Substitutions in a minibinder against a Streptomyces putative restriction endonuclease domain-containing protein

Target sequence: MPPQRDTHWEITFDILEQLRTTYERRQLKTDVRIDLPGHLNGFASDVVALSPDAIKGEDGRWRYQDIEFVAEVISKATAANDYGVKKAVYATAGVPVYLIVDPYTGTWHLHTLPKEDEYRSVLSLDFGTPVDLTSTVVGLTLATDAFPRD

Starting binder, 68 residues: QPESEEELAERLERRRLIREFVRAVREGDPEGAYRVYLKYRRKFPDAPSQELDNAFEYFRREFEELQQ

Predicted starting complex, target first:
């Protein structure tokens, strides 16, 4: 039986590689816990892009005020959180760009315009259509045509 | 096609201005956010702006409500 594909890691790594065109290595984190507001802090985020001035808080965690971009890649264990409670926490933290990548549906979901615990805008399209982040703080177009599906 | 040095510098400067805008909004600084948005649009009138325009429109509505 051939080695199974790690779809989650392949997508995570692909996103990190593309972000490296505008972010320094030290600004990018994977599988990281961030100091998030309120009772919902401590979630592990798949991909985080930080501002160049990011600092750690007293607990050794990166501060949510310094987050410019988050991506979560859906796995069966995490799906409900990524679409629900994590989205609300990232919005409350004021994360300007939150991307959900779902290899089971072959879709991505771009959340922007955080206010309180909601994002006021969502754009959902299929893999193959690039995510246009050129007018966000991320400042690039994220290709999705190489994202594997499950 | 590889990005030229000039295209990269422009993209980085646009990104820097958007970062300033996002910070001003997060800090509750409406005059700062307004000033940076106008600077972006004047300096880069033909650059991609959709997400920034959307963010500014929602922020402008809140700012105008505070002035009433």
């Amino acid at each position: 039986m051939p080695p199974q594909r790690d779809t989650h890691w392949e997508i995570t790594f692909d996103i990190l590689e593309q972000l490296r065109t505008t972010y320094e290595r030290r600004q990018l984190k994977t599988d990281v816990r961030i100091d998030l507001p309120g009772h919902l802090n401590g979630f592990a985020s798949d991909v985080v892009a930080l501002s160049p001035d990011a600092i750690k808080g007293e607990d050794g965690r990166w501060r949510y005020q310094d987050i410019e971009f988050v991506a979560e890649v859906i796995s069966k264990a995490t799906a409900a959180n990524d679409y629900g409670v994590k989205k609300a926490v990232y919005a409350t933290a004021g994360v300007p760009v939150y991307l959900i990548v779902d290899p089971y549906t072959g879709t991505w979901h771009l959340h922007t315009l955080p206010k309180e615990d909601e994002y006021r805008s969502v754009l959902s399209l299929d893999f193959g259509t690039p995510v246009d982040l050129t007018s966000t703080v991320v400042g690039l177009t994220l290709a999705t045509d190489a994202f594997p599906r499950d | 096609q590889p990005e030229s040095e000039e295209e990269l510098a422009e993209r980085l400067e646009r990104r820097r201005l958007i970062r300033e805008f996002v910070r001003a909004v997060r800090e509750g600084d409406p005059e700062g956010a307004y000033r940076v948005y106008l600077k972006y649009r004047r300096k880069f009138p033909d650059a991609p702006s959709q997400e920034l325009d959307n963010a500014f429109e929602y922020f402008r509505r809140e700012f105008e409500e505070l002035q009433q």

All structures and effects described here came from computer predictions, and none was measured.

1. As for R26Q and Y58R, the binder was predicted to bind about as well as the starting design, which remained the reference. In binder helix 1, R26 had hydrogen bonded to the target backbone at Y64, Q65, I67, A93 and G94, whereas the shorter glutamine reached only G94. In helix 3, R58 lay against target L113 and R120 as the tyrosine had, but brought a positive charge close to R120. Both changes looked unfavorable, so the contacts did not explain the even result.

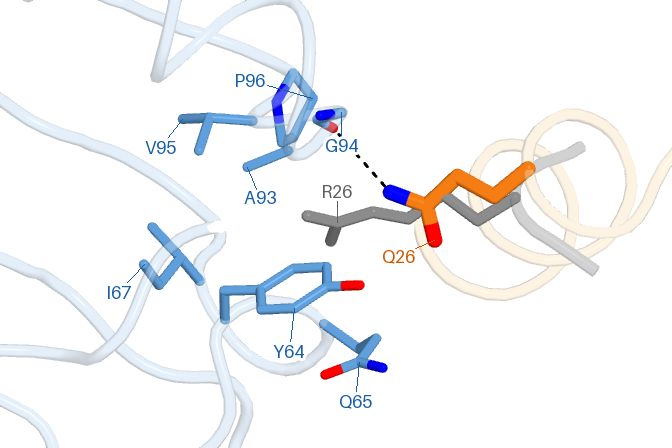
R26Q near target Y64, Q65, I67, A93 and G94, with the old side chain in gray, the new one in orange and target residues in blue. Each close-up shows one of several predicted models, with close polar atoms joined by dashes; the text counts only contacts that most of the models share.

2. E51V and Y58D, both in binder helix 3, left predicted binding essentially unchanged, and neither was kept. V51 gave up the glutamate's hydrogen bond to target T112, but still nestled against T112, S135 and T136 and kept the backbone hydrogen bond to S135. D58 traded contact with target L113 for a salt bridge to R120, while binder E62 lost its bridge to target K115. The gains and losses may have cancelled.

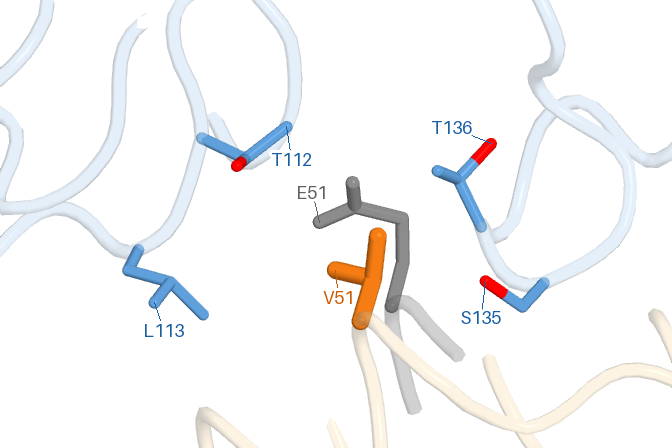
E51V beside target T112, S135 and T136.

3. The likely effect of R11N and P48E was that predicted binding got weaker, so the reference stood. In helix 1, N11 made a hydrogen bond to the backbone of target G139, which the arginine had only grazed. In the binder's loop, however, P48 had rested on target T134, and glutamate merely brushed S135. Binder R15 also lost its salt bridge to target E68. Proline restricts the backbone, so removing it may have loosened the loop, although the two substitutions were not separated.

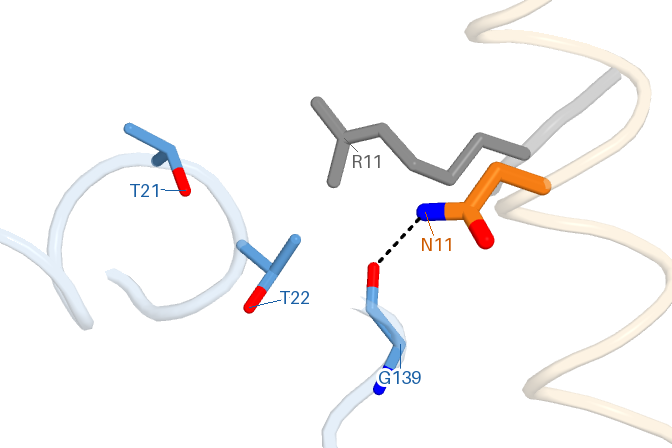
R11N near target T21, T22 and G139.

4. Checked in silico, R19K with Y58D looked like a downgrade and was dropped. In helix 1, K19 preserved the salt bridge to target E68 and the contact with V137, but no longer touched P52. Nearby, binder R23 lost its bridge to target D53. D58 again paired with target R120. Since Y58D had been tolerated in design 2, suspicion fell on the lysine, which supplies the charge without arginine's broad, flat end.

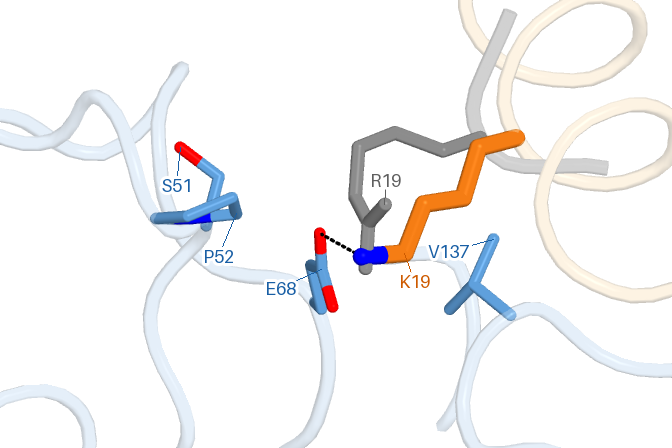
R19K among target P52, E68 and V137.

5. As a result of L12M and E51V, predicted affinity rose, and this design became the reference. In helix 1, L12 had made no lasting contact, whereas the longer, flexible methionine reached target T22. Binder R11 also gained a hydrogen bond to the backbone of target G139. V51 lost the glutamate's contacts with target T112 but held on to S135 and T136. E51V had brought no gain alongside Y58D, which made M12 a plausible contributor, but neither substitution was tested alone.

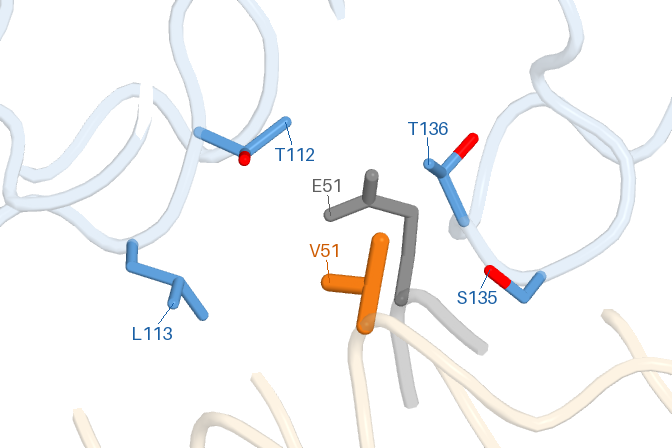
E51V in front of target T112, S135 and T136.

6. As for I18V, S49D and Y58E, the binder ended up far worse in the prediction, and all were discarded. Valine is a carbon shorter than isoleucine, and at position 18 in helix 1 it kept target T136 and V137 but lost S135. D49 in the loop settled against target S135, yet binder P48 left target T134 and binder V51 lost its backbone hydrogen bond to S135. E58 exchanged target L113 for a salt bridge with R120, much as aspartate had. The disturbed fit around target T134 and S135 seemed the likelier cause.

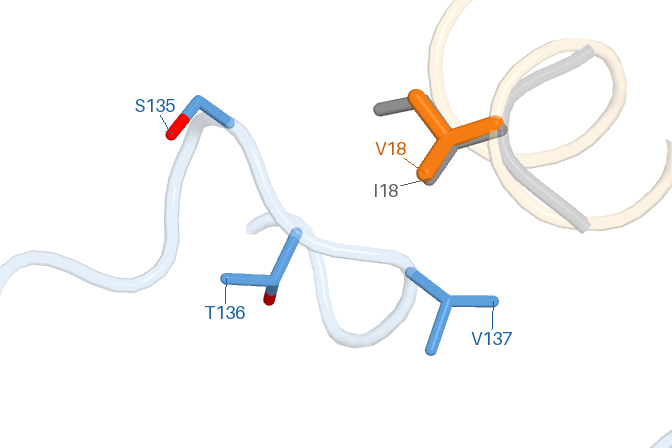
I18V against target S135, T136 and V137.

7. L8F, V22L and E64R in the binder strengthened predicted binding, and all were carried into the new reference. In helix 1, V22 had touched target P96, and the larger leucine covered both P96 and V137, a sensible match for two nonpolar side chains. F8, earlier in that helix, only skimmed target T21, and position 64 in helix 3 had no steady contact before or after. The gain came despite lost hydrogen bonds from binder R23 to target S51 and from binder R26 to the backbone of target Q65. L22 offered the clearest explanation, though it was not isolated.

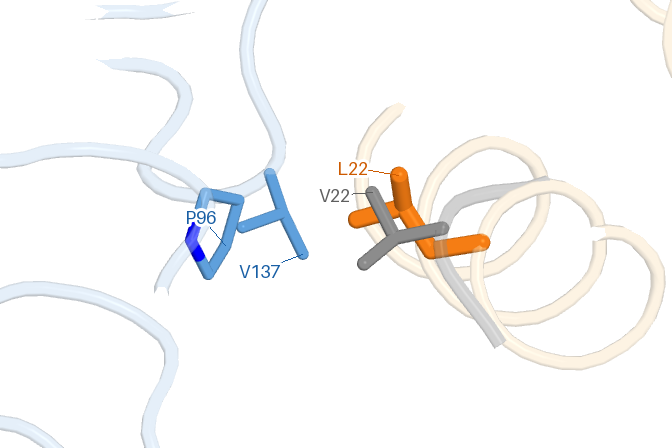
V22L next to target P96 and V137.

8. The likely effect of A33G, N54V and Q67A was that modelled binding got neither stronger nor weaker, so none was retained. Position 33 in helix 2 and position 67 in helix 3 stayed clear of the target. In helix 3, V54 leaned on target L113 as the asparagine had. Valine should suit a leucine neighbor, but it added no new partner, and binder V51 lost a contact with target T112 that was present in the current reference.

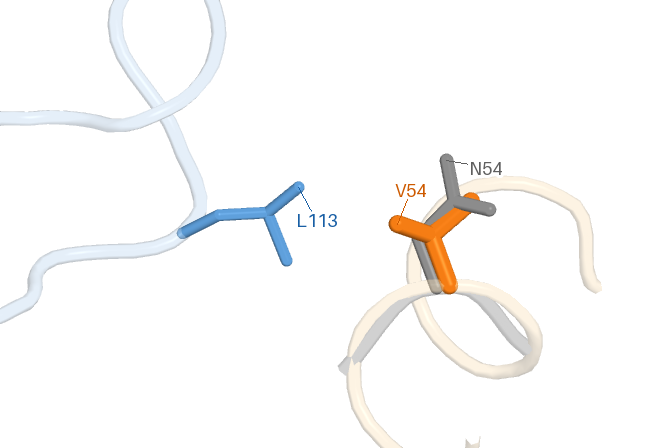
N54V beside target L113.

9. Checked computationally, N54V with Y58D looked like a wash and was not adopted. V54 stayed on target L113. D58 replaced the aromatic ring's snug fit against target L113 and R120 with a salt bridge to R120, while binder R61 came near that same positive residue. The new attraction may have only made up for the lost ring and the added repulsion.

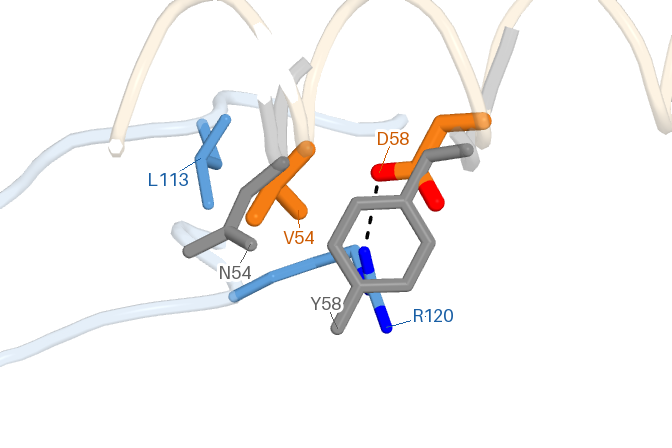
Y58D and N54V facing target L113 and R120.

10. With Q50E and N54V, predicted affinity was neither gained nor lost, and the reference was unchanged. Position 50, near the start of helix 3, only grazed target S135 as either glutamine or glutamate, so the new charge found no partner. V54 again touched target L113, and binder V51 again slipped off target T112.

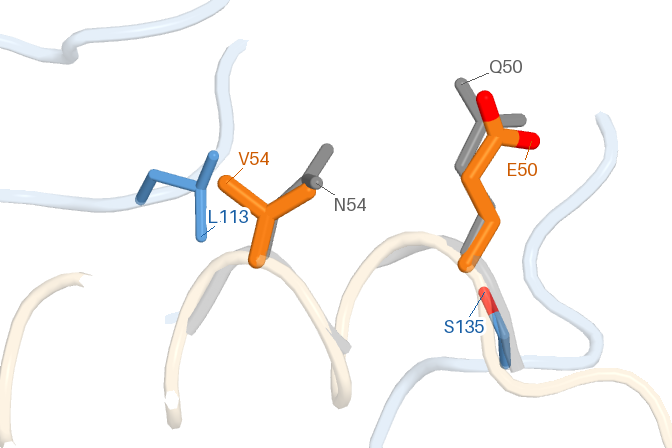
N54V and Q50E with target L113 and S135.

11. As for R35A and N54V, the modelled binder did about as well as before, and the pair was set aside. Position 35 in helix 2 did not engage the target with either side chain, and V54 kept the usual contact with target L113. This time binder V51 did not lose target T112, which suggested that this contact mattered little to the earlier ties.

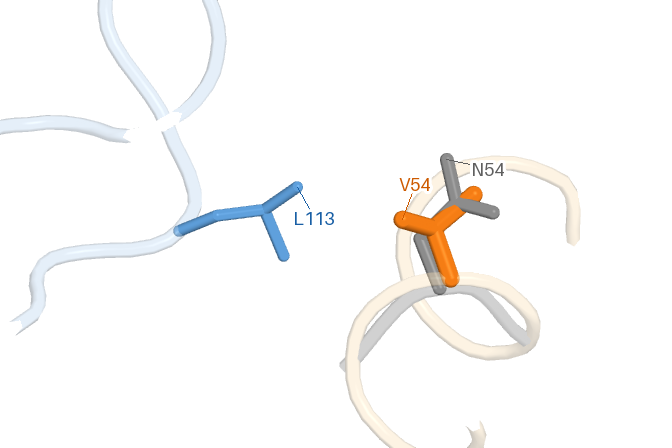
N54V alongside target L113.

12. N54V and R61Q in helix 3 left computed binding as it was, and the reference stayed. Neither R61 nor Q61 held a steady contact, so removing the charge broke nothing at the interface. V54 met target L113 once more. Across its different companions, N54V consistently appeared tolerated without being useful.

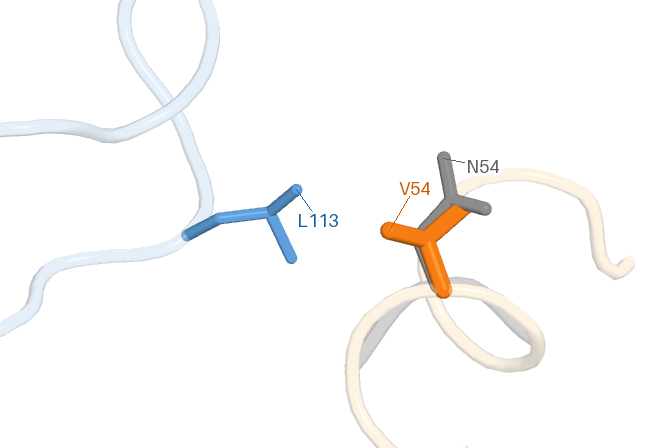
N54V and its target neighbor L113.

13. The likely effect of R19Y and S49A was that predicted binding got much weaker, and both were rejected. R19 had lain across target P52 and V137 while forming a salt bridge with E68. Tyrosine kept only V137 and had no positive charge to offer the glutamate. Position 49 just brushed target S135 as either serine or alanine, though binder P48 lost its hold on S135 and binder R26 left target Q65. The loss of R19 was the most direct explanation, but an effect of A49 on the loop could not be excluded.

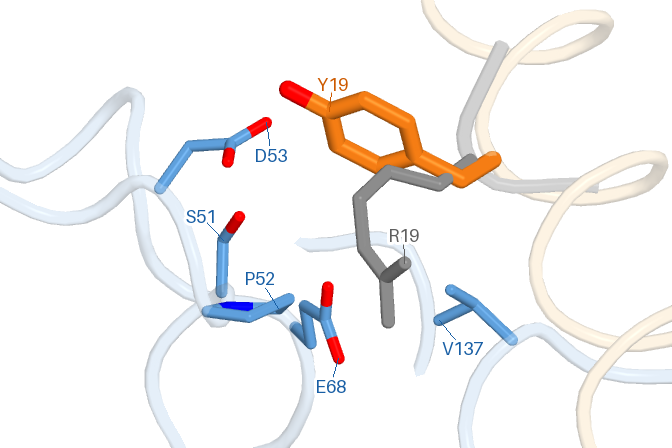
R19Y near target P52, D53, E68 and V137.

14. Checked in silico, R19E, L52I and E62Q looked like a severe downgrade and were not kept. The binder could not be placed reliably on the target, so its new contacts were unknown. In the reference's arrangement, E19 would have faced target E68, turning attraction into repulsion. In helix 3, Q62 removed the charge that had paired with target K115 and R120, while L52 had made only a glancing contact with target S135. Charge reversal at position 19 was a plausible cause, without being singled out.

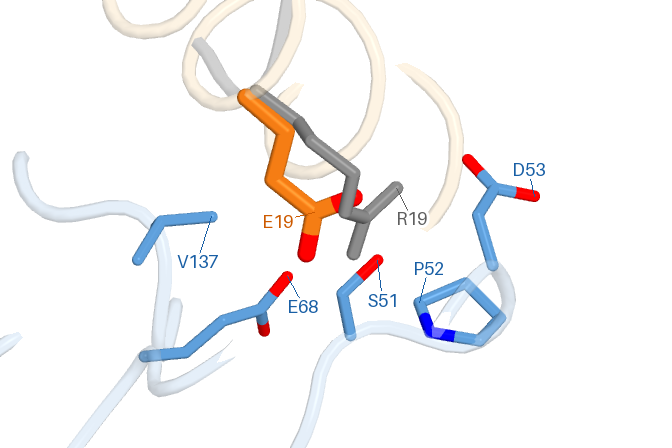
R19E near target P52, D53 and E68, with the variant laid onto the earlier design's pose.

15. After N54Q, Y58D and E62M, all in helix 3, expected affinity stayed about level, and the reference held. Q54 still touched target L113. M62 abandoned the salt bridges to target K115 and R120, while D58 left L113 and formed its own bridge to R120. Either D58 compensated or E62 contributed little. The second reading would point further toward R19E as the problem in design 14.

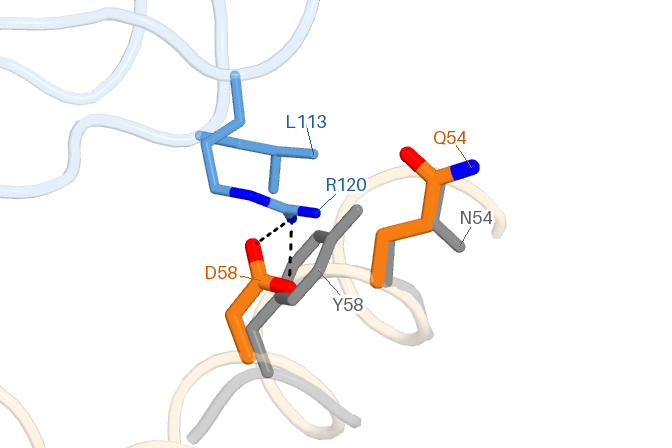
Y58D and N54Q opposite target L113 and R120.

16. As for P48R and Q50W, the binder ended up with weaker predicted binding, and neither was kept. P48 had sat against target T134 and S135, whereas the arginine found no stable partner. The bulky W50 only skimmed target S121, in place of the glutamine's light touch on S135. Binder V51 lost both target T112 and its backbone hydrogen bond to S135. As in design 3, replacing the proline may have unsettled the loop and the start of helix 3.

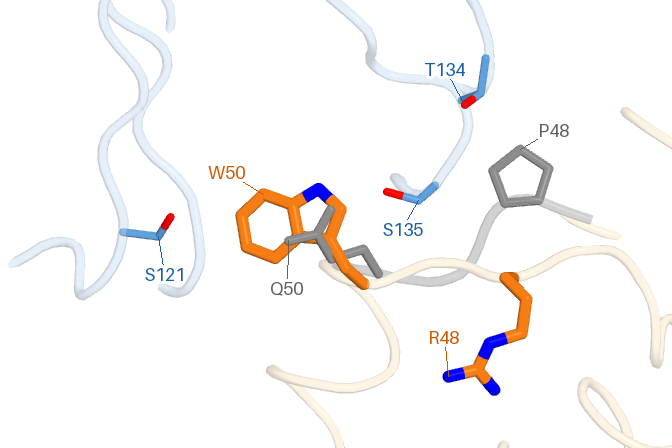
P48R and Q50W near target S121, T134 and S135.

The best binder overall was design 7, which carried L8F, L12M, V22L, E51V and E64R. It had a confidently modelled interface and was predicted to bind far better than the starting design.

Final sequence: QPESEEEFAERMERRRLIREFLRAVREGDPEGAYRVYLKYRRKFPDAPSQVLDNAFEYFRREFRELQQ

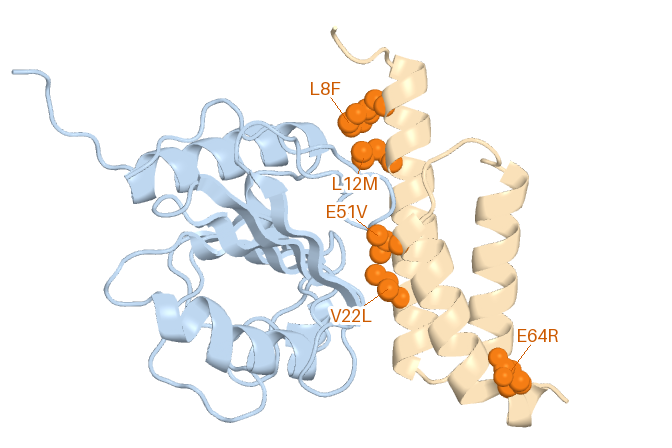
The final complex, with the target in pale blue, the binder in pale orange and side chains that differ from the start as orange spheres.

The predictions favored a binder that surrounded the target's T134–G139 loop. In helix 1, that meant arginine at 19, meeting target E68, P52 and V137, since every design with lysine, tyrosine or glutamate there fared worse. Binder R15 also paired with target E68 and hydrogen bonded to the backbone of V137 and V138, flanked by binder R11 at target T22 and G139 and binder R23 at target D53, although R15 and R23 were never varied. Nonpolar I18 and L22 covered target T136, V137 and P96. Methionine at 12 arrived with a gain, but its contact with target T22 was not evident in the final model.

On the other side of that loop, the predictions favored proline at binder position 48 and an intact backbone hydrogen bond from position 51 to target S135, with valine suiting that spot. Binder positions 54, 58 and 62, facing target L113, K115 and R120, accepted varied side chains without a gain. The changes to avoid were replacing R19 or P48 and, less certainly, shrinking I18 or altering S49, bearing in mind that each was seen only in combination with other substitutions.